# Reading a nanobody interface with a STAS/SEC14 domain-containing protein

Target, a STAS/SEC14 domain-containing protein from Cytophagales (possibly one domain of it): MNLQAQTLLREAEQLDNRTLDDFIDQVVSLRVRRSYPQQEEALLLKRINKGLPTVQVQRLRALKQKLRQDGLTPAEHDELVRLIEKTENLTVRRLKYLTTLARLRHTTVRDLMQQLGLGTSHERLRANENKQ

Starting binder, a 123-residue nanobody: QLQLVETGGGLVKPGGSLRLSCVVSGFTISDRIMAWVRQAPGKELEWVSTISGDGGYIYYEDSVRGRFTISTDNAKNTLYLQMSSLKPEDTAVYYCARVLNLFTRSLDDLDPWGQGTQVTVSS

Predicted complex (target, then binder):
Amino acid sequence: MNLQAQTLLREAEQLDNRTLDDFIDQVVSLRVRRSYPQQEEALLLKRINKGLPTVQVQRLRALKQKLRQDGLTPAEHDELVRLIEKTENLTVRRLKYLTTLARLRHTTVRDLMQQLGLGTSHERLRANENKQ
Amino acid sequence: QLQLVETGGGLVKPGGSLRLSCVVSGFTISDRIMAWVRQAPGKELEWVSTISGDGGYIYYEDSVRGRFTISTDNAKNTLYLQMSSLKPEDTAVYYCARVLNLFTRSLDDLDPWGQGTQVTVSS
């Protein structure tokens, strides 16, 4: 590994895990763009479609339901917080990929989400019920 | 403890302007997705606008596009909604919220919520 690459690696070692994951994704995208530009959209689509594992989605839903009904133990509360953070971080990353793909396709994120079937579910609540 | 406090609502004539503010404590908005939602009397909650903290994604519902501007001041940890050309149908309680999952548009994916600020557009 040459000196320039060694320097970049040493700098990357100082990043927190979230920043490091984003950096890794950007480096992979750069590599794909350089040698396989026709596959850049396929990589973006793969990343956009990666959600939480089904087990984690089901667990998050169960913990939210238990919180509304009975409350949570301290351990369950910690688990809920971690799952919420994972969901939020993944949403932010998927939105960045959608923004990039929308730019490549000369469209909007709104139209792209519609084309991909994202963000179409509906729930209906009164505002005063959400204030408690 | 997480808290979102909306201010800036009030009574305004059609065609008027208001600027809503949402001061956030307990988390940093610069690396989050934030939204404005509203509920008109007797109506369902609707999304108004969404912004990512890096400014890379901004969304407006069709009914407000071109009239409303969402923004953040990350140094003040504050979300804004600049509303102009207000119409009677914009009358609602406006809430700011953190978006946990943008891709389902489920109300369960907005947490926490502010207490709301009333906007009334009337001649």

The site is mostly helical. The binder's CDR loops meet a stretch of the target running from Ile84 to Leu98, which includes acidic Glu88, and a hydrophobic surface around target Leu95, Val109 and Met113. Target Arg18, Lys64 and Arg110 add positive charge. Numbering is sequential along each chain and follows no antibody scheme.

All structures and binding effects here come from computation, not measurement. Each variant is built from the best design so far, called the reference, and compared with it. Substitutions are always in the binder.

## 1. p.Ser52Trp

Ser52, in CDR2, only grazes target Leu95. What does p.Ser52Trp do?

The variant is predicted to bind more tightly and becomes the reference. Trp52 lies against target Val92, Leu95 and Lys96. Its broad indole ring probably buries nonpolar surface that serine is too small to cover.

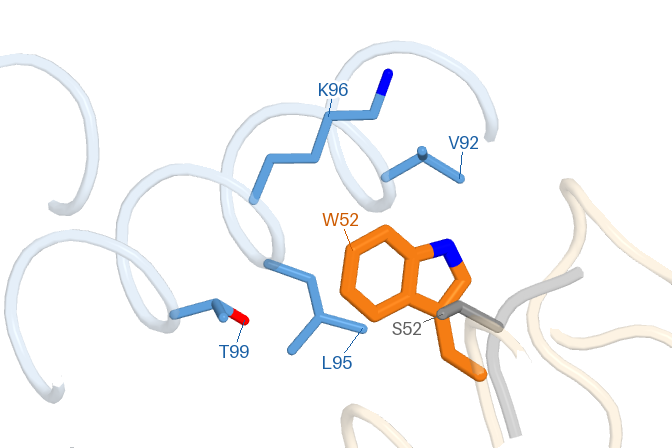
The p.Ser52Trp substitution, with the old side chain in gray, the new one in orange, and target Val92, Leu95, Lys96 and Thr99 in blue. Here and below, any dashes link polar atoms that lie close in one sampled model; the discussion ignores those that don't recur across predictions.

## 2. p.Arg32Leu, p.Tyr57Leu and p.Ser106Asp

Arg32, in CDR1, rests against target Glu88 and forms a salt bridge with it, despite the nearby positive charge of target Arg18. Tyr57, in CDR2, covers target Leu95, Val109 and Met113, while Ser106, in CDR3, brushes target Leu125. How do p.Arg32Leu, p.Tyr57Leu and p.Ser106Asp fare together?

Predicted binding is much weaker, so the reference stays. The variant cannot be placed reliably on the target. Losing the salt bridge or the aromatic ring could be responsible, but the substitutions cannot be judged separately.

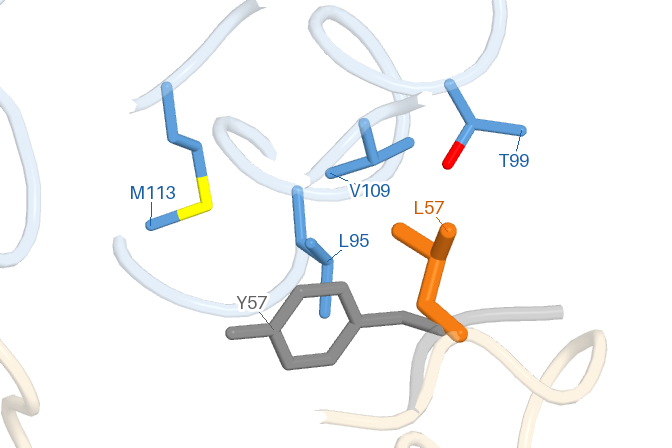
The p.Tyr57Leu substitution, overlaid on the reference pose, with target Leu95, Thr99, Val109 and Met113.

## 3. p.Arg32Trp, p.Arg98Val and p.Leu100Tyr

Binder Arg32 and Arg98, the latter in CDR3, both form salt bridges with target Glu88. Leu100, also in CDR3, contacts target Ile84 and Glu88 and has a backbone hydrogen bond to target Thr91. What follows from p.Arg32Trp, p.Arg98Val and p.Leu100Tyr?

This variant is expected to be a much weaker binder and is dropped. No dependable pose emerges. Removing the positive partners of target Glu88 is a plausible cause, though this variant isolates none of its changes.

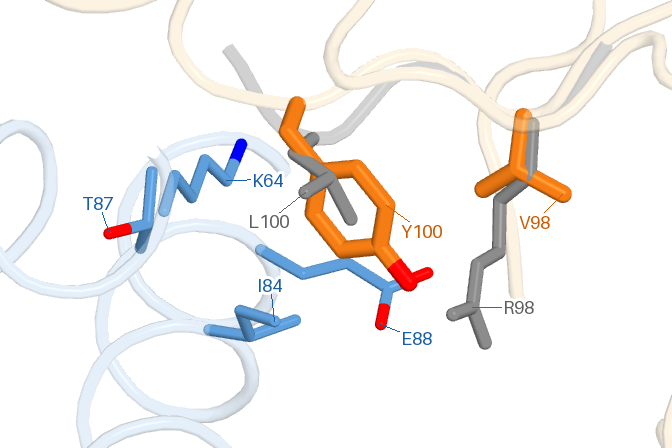
The p.Leu100Tyr and p.Arg98Val substitutions, overlaid on the reference pose, with target Lys64, Ile84, Thr87 and Glu88.

## 4. p.Tyr57Phe

Binder Tyr57 sits against target Leu95, Val109 and Met113. What happens when p.Tyr57Phe removes its hydroxyl?

Predicted binding is about the same, and the reference keeps tyrosine. Phe57 still meets target Leu95 and Val109, though no longer Met113. The ring therefore seems to supply most of what this position contributes.

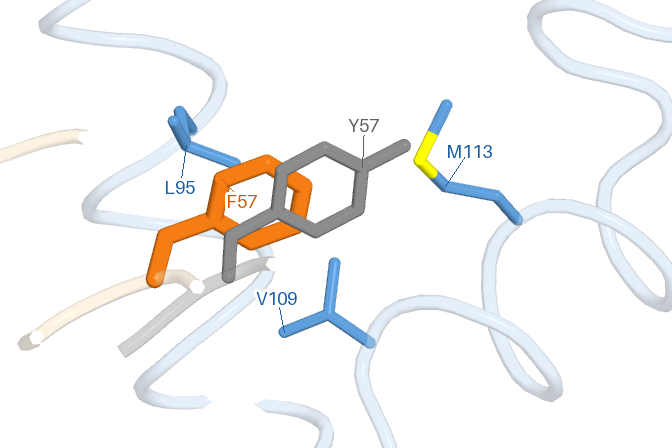
The p.Tyr57Phe substitution beside target Leu95, Val109 and Met113.

## 5. p.Asn101Thr

Asn101, in CDR3, leans on target Thr87. How does p.Asn101Thr, an exchange of small polar residues, turn out?

The variant is predicted to bind more weakly, so Asn101 stays. Its placement is too uncertain for contacts to explain the loss. Threonine branches next to the backbone, which might disturb the shape of the loop.

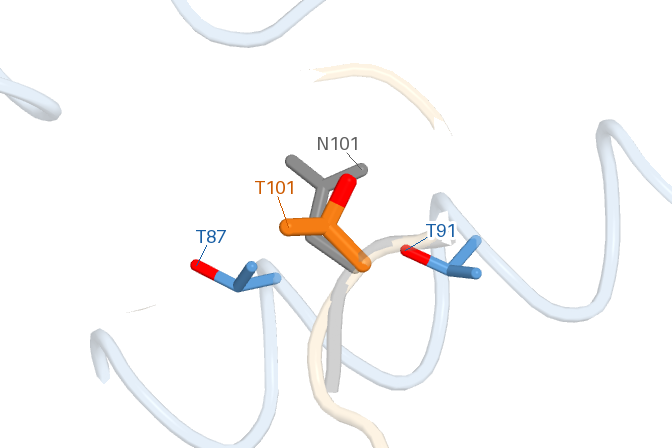
The p.Asn101Thr substitution with target Thr87 and Thr91.

## 6. p.Leu100Tyr

Binder Leu100 touches target Ile84 and Glu88 and has a backbone hydrogen bond to target Thr91. What does p.Leu100Tyr do alone?

Predicted binding is stronger, and the reference now carries both Trp52 and Tyr100. Tyrosine keeps leucine's contacts, reaches target Thr87, hydrogen-bonds to target Lys64 and gains a backbone-to-backbone hydrogen bond with target Glu88. Elsewhere, binder Glu61 forms a salt bridge with target Arg124.

A ring with a polar tip appears well suited to a packing surface bordered by lysine. The result also suggests that the loss in variant 3 involves the arginine substitutions.

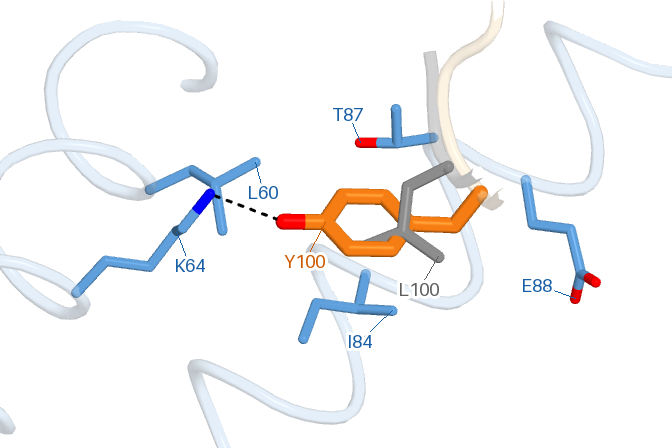
The p.Leu100Tyr substitution among target Leu60, Lys64, Ile84, Thr87 and Glu88.

## 7. p.Arg32Tyr

Binder Arg32 pairs with target Glu88 but lies near the like charge of target Arg18. What is the net effect of p.Arg32Tyr?

The variant is expected to be a weaker binder and is set aside. Tyr32 contacts both target residues but cannot form a salt bridge. The pose shifts, and binder Asp108 loses a salt bridge with target Arg68. Arginine's attraction to the glutamate apparently outweighs the neighboring repulsion.

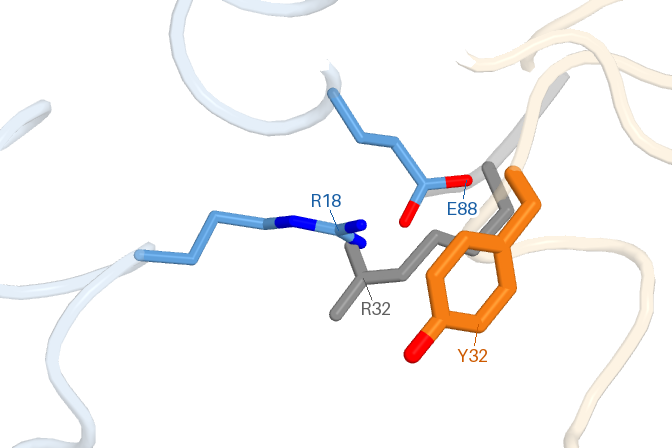
The p.Arg32Tyr substitution with target Arg18 and Glu88.

## 8. p.Leu102Ile

Leu102, in CDR3, rests on target Leu95 and Met113. What comes of moving its branch point with p.Leu102Ile?

Predicted binding is essentially unchanged, and leucine is retained. Ile102 meets the same target residues, suggesting that either hydrophobic shape fits. The salt bridge from binder Glu61 to target Arg124 disappears without evident cost.

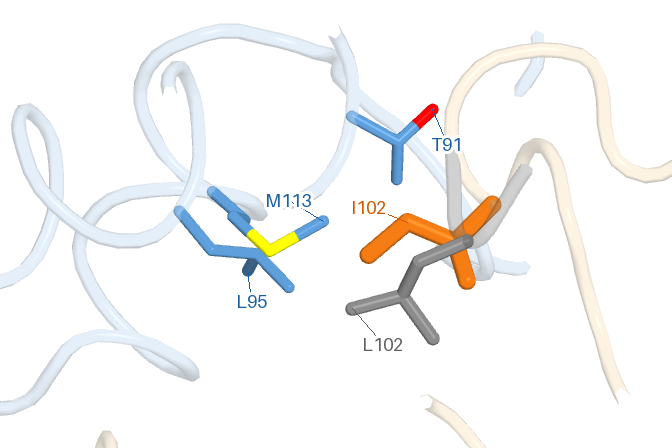
The p.Leu102Ile substitution near target Thr91, Leu95 and Met113.

## 9. p.Phe103Gln

Phe103, in CDR3, nestles among target Thr91, Arg94, Leu98 and Met113, and its backbone hydrogen-bonds to that of target Gly119. How does p.Phe103Gln compare?

It is predicted to bind more weakly, leaving the reference unchanged. Gln103 makes only glancing contact with target Arg94, Leu118 and Gly119. Binder Leu102 picks up target Thr91, while binder Glu61 loses its salt bridge. A flexible, polar amide is probably a poor replacement for a ring in this largely hydrophobic setting.

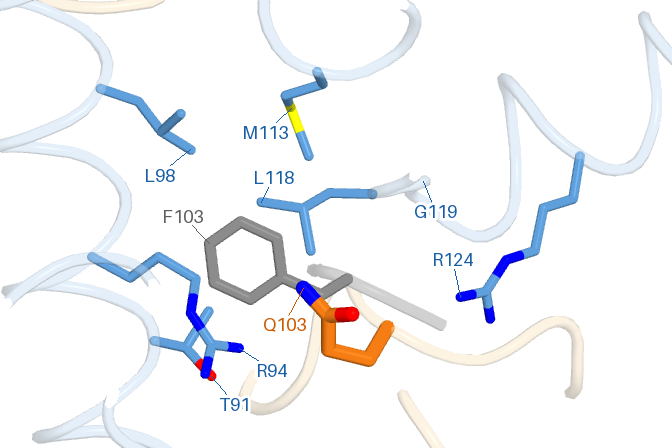
The p.Phe103Gln substitution with target Thr91, Arg94, Leu98, Met113, Leu118, Gly119 and Arg124.

## 10. p.Asn101Tyr

Binder Asn101 contacts target Thr87. What happens when p.Asn101Tyr puts an aromatic side chain here?

Predicted binding is much weaker, and asparagine stays. Tyr101 keeps the contact with target Thr87 and even adds a hydrogen bond to target Arg94. Binder Glu61 loses its salt bridge, but that also happens harmlessly in variant 8, so the contacts do not explain the result. Since threonine also fares worse, asparagine may support a loop conformation that neither replacement favors.

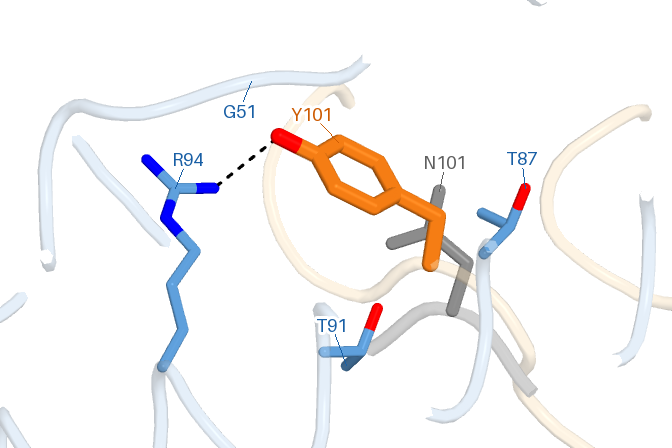
The p.Asn101Tyr substitution with target Gly51, Thr87, Thr91 and Arg94.

## 11. p.Arg32Gln

Binder Arg32 forms its salt bridge with target Glu88, close to target Arg18. What does p.Arg32Gln, polar but neutral, do here?

The variant is predicted to bind much more weakly and is discarded. There is no trustworthy pose to inspect. Together with variant 7, this points to the positive charge as the valuable feature; tyrosine's packing may explain why it costs less than glutamine.

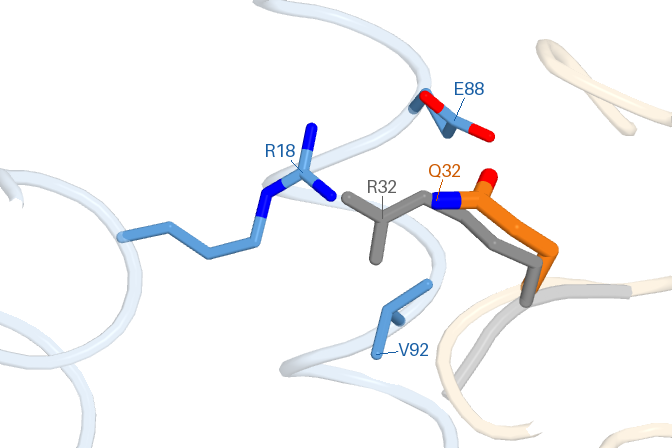
The p.Arg32Gln substitution, overlaid on the reference pose, with target Arg18, Glu88 and Val92.

## 12. p.Gly56Asp, p.Tyr59Asn and p.Leu110Ala

Binder Gly56 in CDR2 and Leu110 in CDR3 have no consistent contact with the target. Tyr59, in CDR2, lies against target Arg110. What results from p.Gly56Asp, p.Tyr59Asn and p.Leu110Ala?

The variant is expected to be a stronger binder, and all three substitutions enter the reference. Asp56 skims target Thr99 and Val109, Asn59 contacts target Arg110, and Ala110 still has no steady partner. The pose shifts, bringing binder Tyr57 against target Arg110. Binder Arg32 loses its packing against target Glu88 but keeps the salt bridge, and binder Glu61 parts from target Arg124.

The gain may reflect this reseating, or added negative charge near a basic part of the target. No single substitution can be credited.

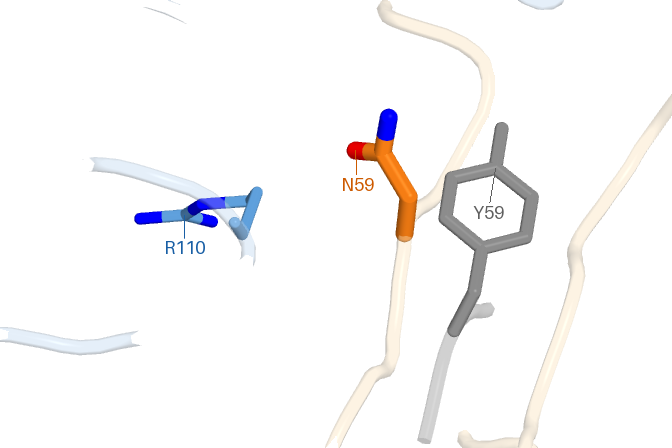
The p.Tyr59Asn substitution beside target Arg110.

## 13. p.Phe103Ile

Binder Phe103 now contacts target Thr91, Arg94, Leu95, Leu98, Met113 and Leu118. How does p.Phe103Ile, which keeps the position hydrophobic, fare?

Predicted binding is weaker, so phenylalanine remains. Of those target residues, Ile103 retains only Arg94 and Leu118, though it adds a backbone hydrogen bond with target Gly119. Binder Asp31 and Arg105 gain contacts with target Arg18 and Gly119, respectively, while binder Tyr57 and Asn59 lose theirs with target Leu95 and Arg110. Considering glutamine's result too, the position seems to need the ring's size and shape as well as its hydrophobicity.

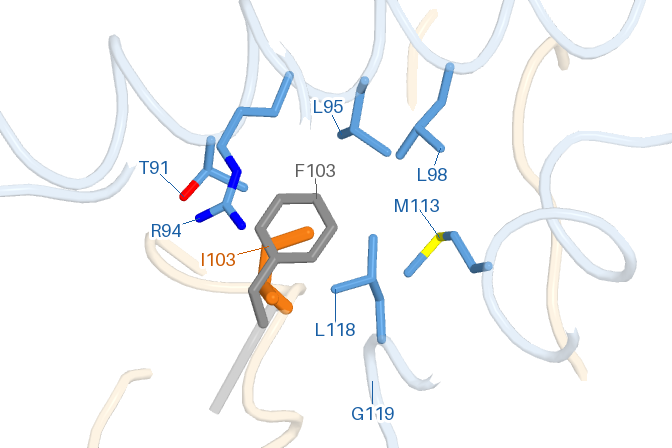
The p.Phe103Ile substitution among target Thr91, Arg94, Leu95, Leu98, Met113, Leu118 and Gly119.

## 14. p.Arg32Tyr, p.Arg98Asn and p.Leu102Val

Binder Arg32 and Arg98 pair with target Glu88, and binder Leu102 touches target Thr91 and Leu95. What do p.Arg32Tyr, p.Arg98Asn and p.Leu102Val do together?

The variant is predicted to bind much more weakly and is not kept. Its position on the target is unresolved. As in variant 3, target Glu88 is deprived of its arginine partners, a likely cause, although a cost from the smaller Val102 cannot be excluded.

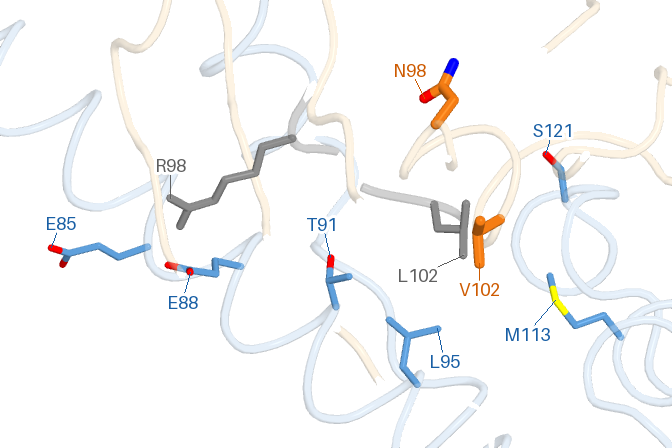
The p.Leu102Val and p.Arg98Asn substitutions with target Glu85, Glu88, Thr91, Leu95, Met113 and Ser121.

## 15. p.Asp56Met, p.Asn59Asp and p.Tyr100Arg

Binder Asp56 lightly touches target Thr99 and Val109, and binder Asn59 meets target Arg110. Binder Tyr100 lies along target Ile84, Thr87 and Glu88, with hydrogen bonds to target Lys64, Glu88 and Thr91. What is the effect of p.Asp56Met, p.Asn59Asp and p.Tyr100Arg?

This is expected to be a weaker binder, and the reference stands. Yet the new contacts look attractive. Met56 rests on target Thr99, while Asp59 forms a salt bridge with target Arg110 and a hydrogen bond to target His122. Arg100 forms a salt bridge with target Glu88, against which binder Arg32 packs again.

However, Arg100 lacks tyrosine's contacts with target Lys64 and Thr87. That loss, along with the cost of stripping water from new charges, may outweigh the gains, but the three effects cannot be separated.

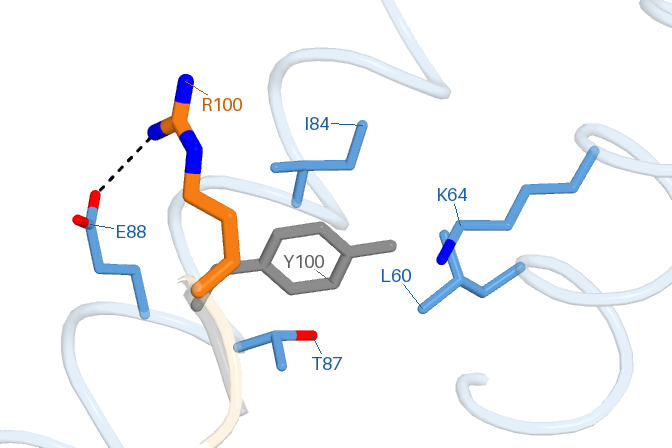
The p.Tyr100Arg substitution with target Leu60, Lys64, Ile84, Thr87 and Glu88.

## What this target wants from a binder

The best design overall is variant 12: QLQLVETGGGLVKPGGSLRLSCVVSGFTISDRIMAWVRQAPGKELEWVSTIWGDGDYINYEDSVRGRFTISTDNAKNTLYLQMSSLKPEDTAVYYCARVYNLFTRSLDDADPWGQGTQVTVSS

It carries p.Ser52Trp, p.Gly56Asp, p.Tyr59Asn, p.Leu100Tyr and p.Leu110Ala. Its interface is modelled with confidence, and it is predicted to bind much more tightly than the starting design.

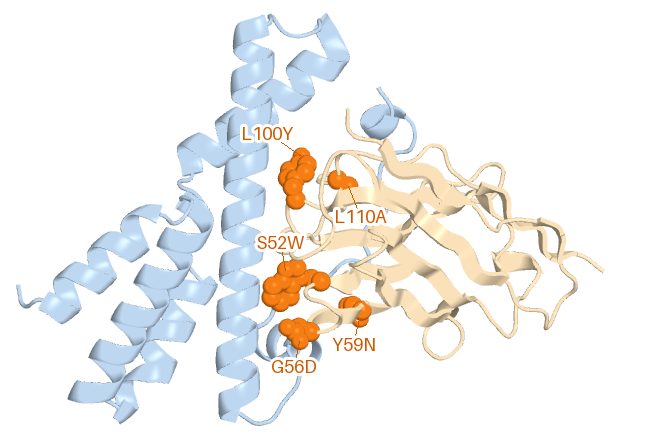
The whole final complex, with the target in pale blue, the binder in pale orange and side chains that differ from the start as orange spheres.

The predictions favor aromatic side chains at particular binder positions: Trp52 over target Val92, Leu95 and Lys96; Tyr100 along target Ile84 to Glu88, reaching Lys64; and Phe103 among target Leu95, Leu98, Met113 and Leu118. They also favor positive charge facing target Glu88. The case is direct for binder Arg32 and less certain for Arg98, which changes only alongside other residues.

Binder position 57 accepts tyrosine or phenylalanine, and position 102 accepts leucine or isoleucine. Binder Asp56, Asn59 and Ala110 are favored as a set.

The predictions argue against neutralizing binder Arg32, trading the ring of Phe103 for a smaller side chain, or replacing Asn101 with threonine or tyrosine. An added hydrogen bond or salt bridge does not by itself ensure stronger predicted binding; the favored designs extend aromatic packing while preserving the charge pairing at target Glu88.